# Shaping a nanobody against a DUF4160 domain-containing protein

The nanobody covers a patch of this DUF4160 domain-containing protein where short strands present aromatic and hydrophobic side chains, bordered by loops rich in acidic residues. Every structure and outcome here is a computational prediction, and none comes from an assay.

Target sequence: MPTVLRVGGYRFFFYSMEGNEPSHIHVESGENVAKYWLEPVSLAMNDGFRSHELTKLRMLVIEHKNTFREAWDAHFGS

Starting nanobody: EVQLVESGGGLVQAGESLRLSCAASGSILSAYRLGWYRQPPGKQREGVAAIYRRGAKDYAESVKGRFAISKANAKNTVYLQMNSLRPEDTAVYYCKVTDRYSDYWGQGTQVTVSS

Predicted starting complex, target first:
Amino acid sequence: MPTVLRVGGYRFFFYSMEGNEPSHIHVESGENVAKYWLEPVSLAMNDGFRSHELTKLRMLVIEHKNTFREAWDAHFGS
Amino acid sequence: EVQLVESGGGLVQAGESLRLSCAASGSILSAYRLGWYRQPPGKQREGVAAIYRRGAKDYAESVKGRFAISKANAKNTVYLQMNSLRPEDTAVYYCKVTDRYSDYWGQGTQVTVSS
């Protein structure tokens, strides 16, 4: 599970063997995990985050979208 | 180290159902993600379904509405209910458990769907 970015107590990462899906990023904090699509940014799955955190996380994903897409392409697209 | 054994595969006709099971040698309570992957003939292994620690689920678009993932923590088992099977669902199906440090894979079970 390679880490792409750590910010504000959140870890943004990929699971392995995901390259057949549209580009996305997972985020964890403690025992909570969520998945966001990148094109366009939208919530795909939430396992434990509250709605206020999901709003903050969506904004963080939008802010770092280019970083996450470049990391996705480097990890899965070569 | 967790060992995984898949079962329930076989040969079926299009439109029929199968239920796959994946028995783990240890507790799955601490697993971050449990999932099913498949490798169709001549193609790369692809994700099918995942279930997260608290029960949130995620599906490949091609199987949404037909497949259902579930788990029984007390039995250390993950299931895949496969309904309305199609010839393109033919593949070796693999169970994966992801904990904090590692991925663990089963050896796979063959599912063959004839037209």

Numbering is sequential along each chain and follows no antibody scheme. Mutations are always in the nanobody, and each candidate is compared with the working design, the best one so far.

## 1. Y32R

Y32R, in CDR1, scores above the starting design. The tyrosine rested against target M1, whereas arginine forms a salt bridge with target E28. That charge pairing seems to outweigh the loss of binder R54's bridge to target E31. This becomes the working design.

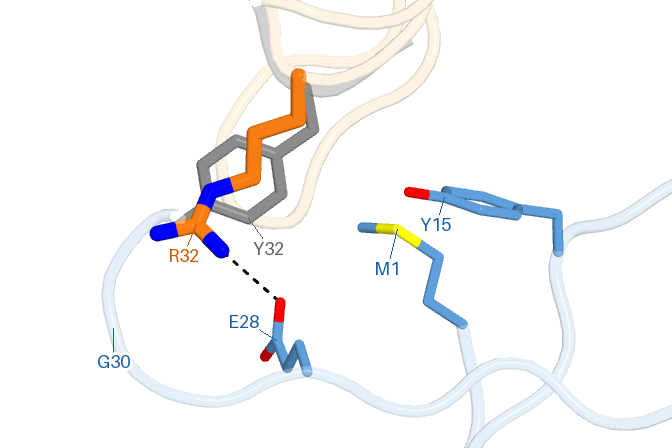
Y32R near target M1, Y15, E28 and G30, with the old side chain gray, the new one orange and target residues blue. The close-ups each come from a single predicted structure, whose polar contacts are dashed; the description keeps to bonds found in a majority of the models.

## 2. T98L

With T98L in CDR3, the modelled interface deteriorates. Leucine touches target M1 and Y15 just as threonine did, but hydrogen bonds from binder Y37 to target E18 and binder K96 to the target S16 backbone disappear. Despite gains in CDR2, the extra bulk may unsettle this region. T98 stays.

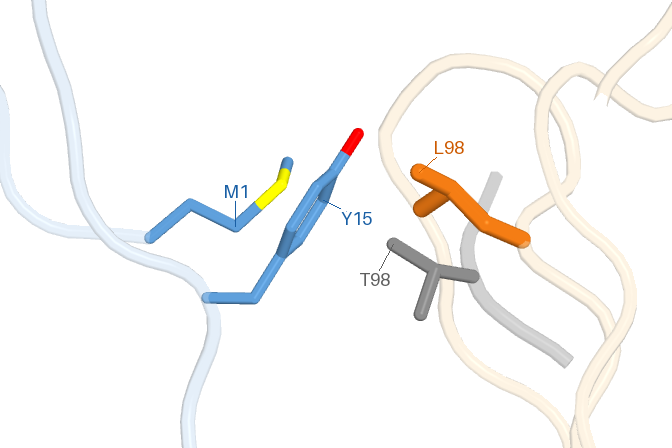
T98L beside target M1 and Y15.

## 3. R33A, T98I, D99N

Combining R33A in CDR1 with T98I and D99N in CDR3 ranks far lower. Alanine gives up the arginine's contact with target Y15 and salt bridge to E18. Isoleucine keeps Y15, but neither it nor N99 holds target M1. The missing bridge is a plausible cause, though untested alone. None is kept.

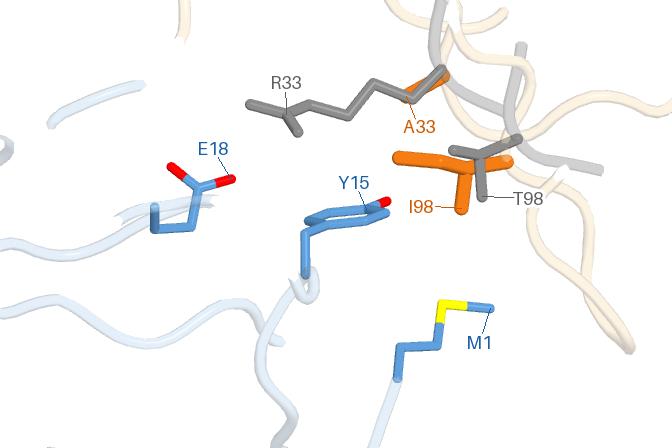
T98I and R33A with target M1, Y15 and E18.

## 4. Y101F

Y101F in CDR3 scores level with the working design. The tyrosine has no lasting target contact and phenylalanine only grazes target M1, so the hydroxyl appears to matter little here. Y101 stays.

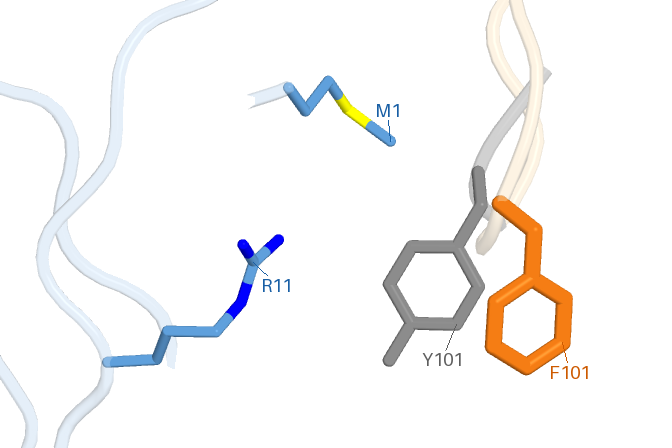
Y101F near target M1 and R11.

## 5. Y52R, R54K, S102L

Y52R and R54K in CDR2, with S102L in CDR3, underperform badly in silico and are dropped. In the working design, Y52 hydrogen-bonds to target H26 and lies against V33, M45 and D47, while R54 engages target E31, N32, D47 and G48. S102 is free. The candidate cannot be placed reliably, so its contacts are unknown.

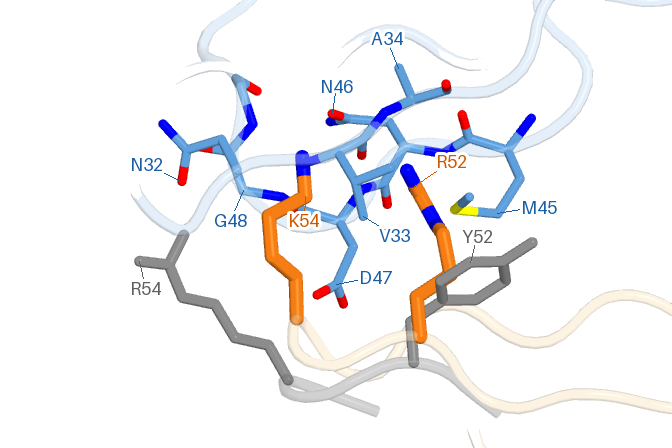
Y52R and R54K laid onto the earlier design's pose, near target N32, V33, M45 and D47.

## 6. R33M, A56G, Y101R

Predicted affinity is much lower with R33M, A56G and Y101R, one in each CDR. Methionine retains target Y15 but cannot salt-bridge to E18. Glycine keeps the backbone hydrogen bond to target D47 but loses alanine's fit against M45 and D47. R101 finds no partner, and binder R32 ends up near the like-charged target R11. Blame cannot be apportioned, and the set is discarded.

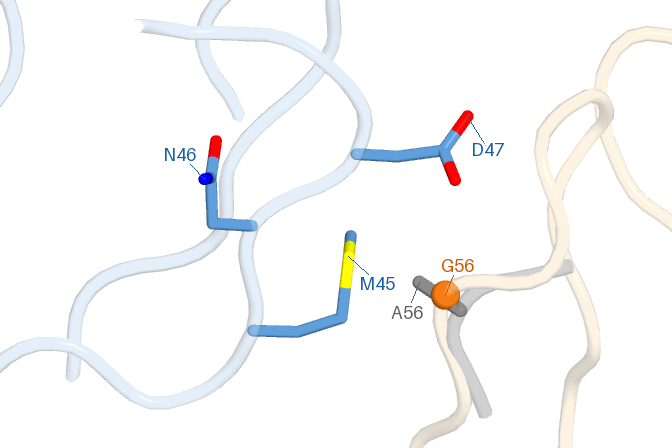
A56G beside target M45, N46 and D47.

## 7. A56K

A56K in CDR2 ranks lower. Lysine still touches target M45 and D47 and adds N46, but the backbone hydrogen bond to D47 goes and no salt bridge replaces it. A long side chain probably keeps the backbones from meeting properly. A56 stays.

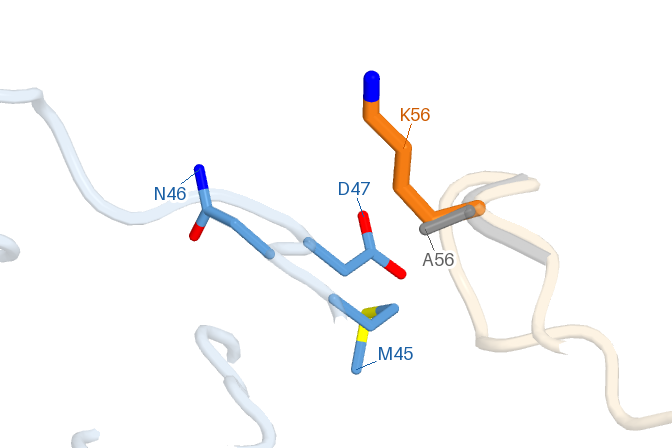
A56K beside target M45, N46 and D47.

## 8. Y52S

The modelled interface deteriorates sharply with Y52S in CDR2. Serine hydrogen-bonds to target D47 but cannot reach H26, V33 or M45, and binder A56 loses its backbone bond to D47. This lone mutation suggests that the tyrosine both covers a hydrophobic patch and positions the loop. Y52 is retained.

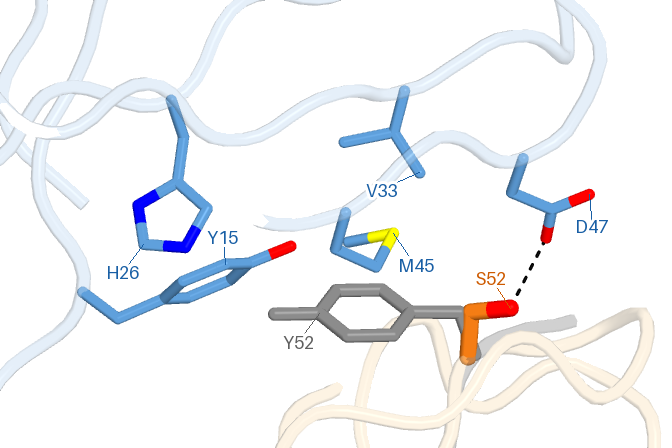
Y52S with target Y15, H26, V33, M45 and D47.

## 9. Y52R, R54K, D99Y

Y52R and R54K, now with D99Y in CDR3, score far below the working design and are set aside. Again no dependable binding arrangement emerges. D99 only brushed target M1, so suspicion falls on the CDR2 pair shared with candidate 5. Arginine is probably a poor partner for target V33 and M45.

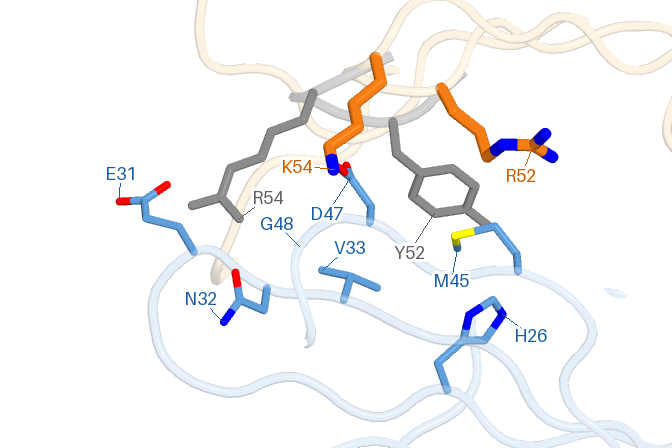
Y52R and R54K near target H26, E31, V33, M45 and D47.

## 10. A56R

A56R ranks far lower. Arginine touches target M45 and D47 and hydrogen-bonds to the N46 backbone, but like lysine it forfeits the backbone bond to D47. Binder K96 also loses its bond to the target S16 backbone. An acidic neighbor apparently does not justify a long basic residue, and A56 remains.

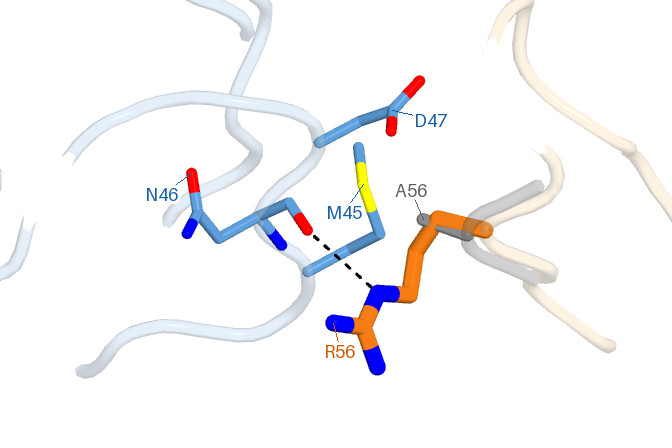
A56R beside target M45, N46 and D47.

## 11. Y52M, D99E, Y101V

Y52M in CDR2, with D99E and Y101V in CDR3, underperforms in silico. Methionine preserves contact with target V33, M45 and D47 but loses H26, while the CDR3 replacements remain peripheral. Binder Y37 and K96 also lose hydrogen bonds. The drop is milder than with serine, hinting that hydrophobic bulk does part of the tyrosine's job. Nothing carries forward.

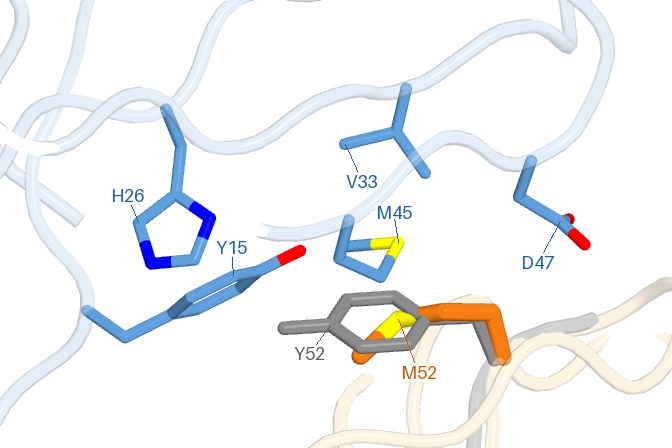
Y52M with target Y15, H26, V33, M45 and D47.

## 12. S102D

S102D in CDR3 leaves predicted affinity essentially unchanged. Neither side chain engages the target, so the new charge has no evident partner. The working design keeps S102.

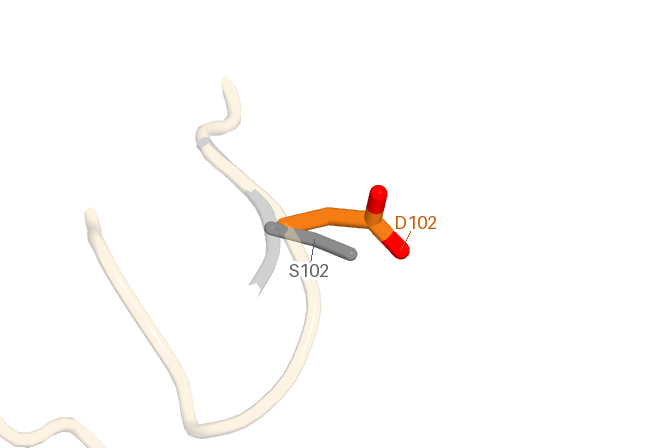
S102D, with no target residue close enough to be drawn.

## 13. T98S, S102N, D103E

The modelled interface improves with T98S, S102N and D103E, all in CDR3. Serine keeps target Y15 but releases M1, which N102 now skims. Glutamate preserves the aspartate's hydrogen bond to target S16 and also reaches the S16 backbone and M1. Binder R54 gains a salt bridge to target D47. The glutamate's longer reach may help, but is not isolated. All three enter the working design.

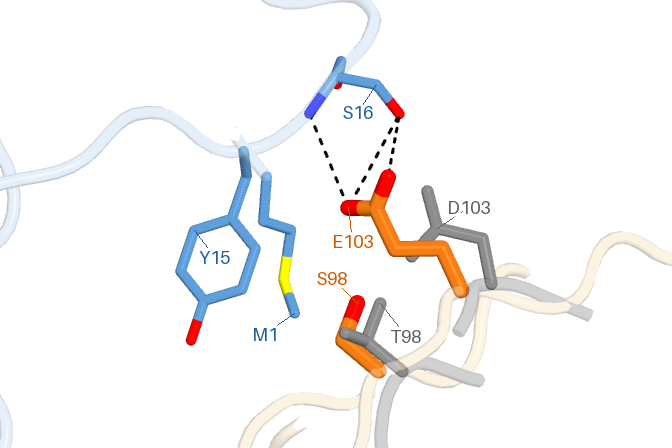
D103E and T98S with target M1, Y15 and S16.

## 14. L29S, R54H, D58E

L29S in CDR1, with R54H and D58E in CDR2, outperforms the working design in silico. Position 29 stays off the interface. Histidine surrenders arginine's salt bridges to target E31 and D47 but keeps hydrogen bonds involving their backbones. Glutamate maintains the bridge to target K35 and now lies against K35 and M45.

Nearby, binder R53 gains contact with target E31, and binder G55 forms a backbone bond to target D47. A closer-fitting CDR2 may explain the gain, even though binder R100 approaches the like-charged target R6. The three are carried forward together.

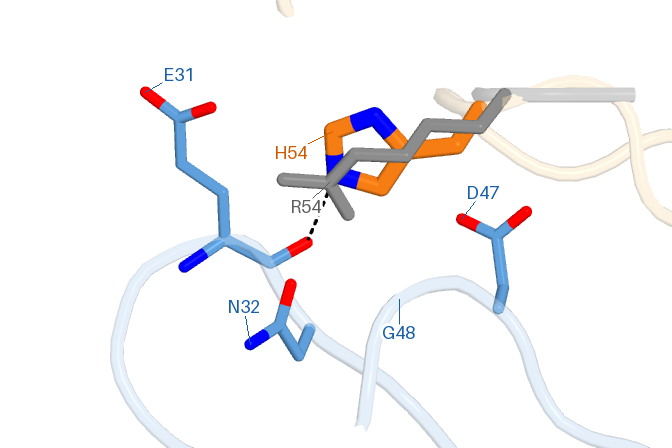
R54H with target E31, N32, D47 and G48.

## 15. K96H

K96H in CDR3 ranks about the same. Lysine's hydrogen bonds to target S16 give way to histidine resting on target Y15, and binder R100 leaves target R6. Losses and gains seem to cancel, and K96 stays.

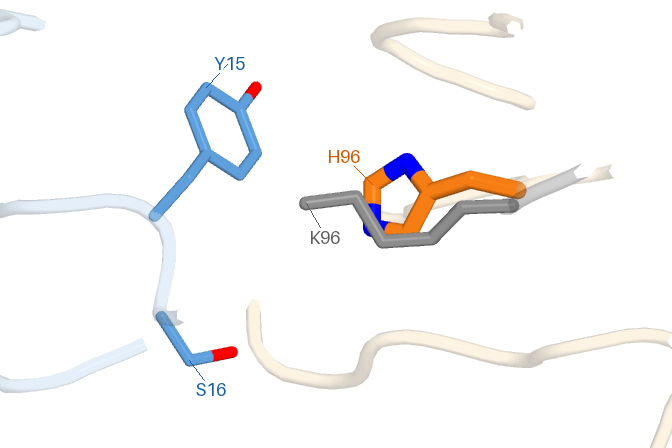
K96H beside target Y15 and S16.

## 16. S98R, Y101H, E103D

Predicted affinity is far lower with S98R, Y101H and E103D in CDR3. The original residues meet target Y15, R11 and the M1/S16 pair, respectively, but the candidate has no trustworthy placement. Aspartate was tolerated at 103 earlier, so crowding by R98 is a reasonable but unproven guess. The set is dropped.

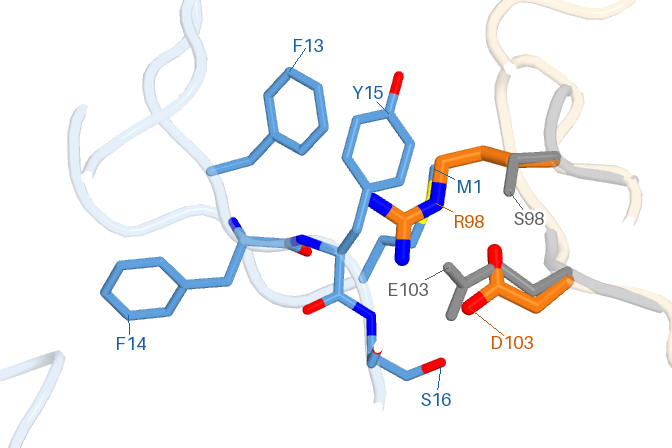
E103D and S98R laid onto the earlier design's pose, near target M1, F13, Y15 and S16.

## 17. R32I, R33A, H54R

R32I and R33A in CDR1, with H54R in CDR2, score far below the working design. Isoleucine trades the bridge to target E28 for contact with M1 and F13, while alanine keeps Y15 but loses E18. R54 bridges to target E31, binder R53 stops doing so, and the nanobody shifts. Earlier working designs carried R54, so the lost CDR1 charges are the likelier cause. None is adopted.

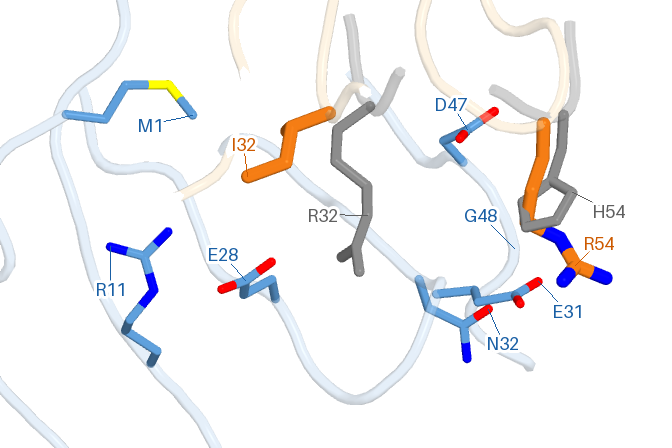
H54R and R32I with target M1, R11, E28, E31 and D47.

## What this target wants

Candidate 14 is the best overall, ranking far above the start with a confidently modelled interface. It carries L29S, Y32R, R54H, D58E, T98S, S102N and D103E.

Final nanobody: EVQLVESGGGLVQAGESLRLSCAASGSISSARRLGWYRQPPGKQREGVAAIYRHGAKEYAESVKGRFAISKANAKNTVYLQMNSLRPEDTAVYYCKVSDRYNEYWGQGTQVTVSS

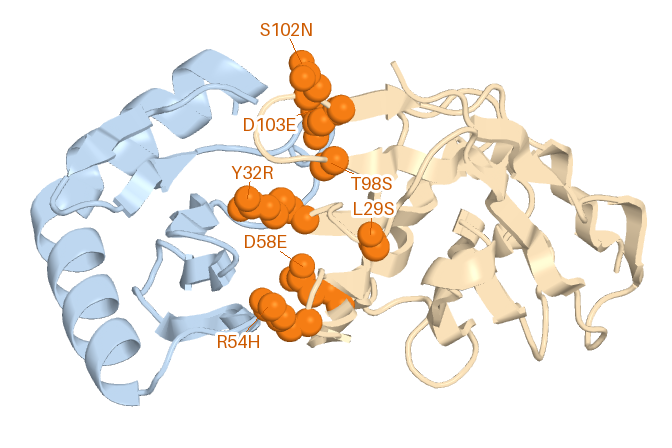
The final complex, with the target pale blue, the binder pale orange and side chains that differ from the start as orange spheres.

In CDR1, the predictions favor arginines at 32 and 33, paired with target E28 and E18. In CDR2, they favor tyrosine at 52 to bond with target H26 and cover V33 and M45, and alanine at 56 to let the backbone meet target D47. The best design also sets R53 and H54 against target E31 and D47, and E58 against target K35.

In CDR3, a small polar residue at 98 appears to suit target Y15, while E103 and K96 hold target S16, although histidine does about as well at 96. R100 pairs with target E28, and framework Y37 and W105 cover target M17. Positions 101 and 102 tolerated the single mutations tried.

The predictions argue against replacing Y52, putting long basic residues at 56, adding bulk at 98, or removing the CDR1 charges. Even on this acidic surface, a positive charge seems to help only where it reaches a partner without displacing backbone hydrogen bonds.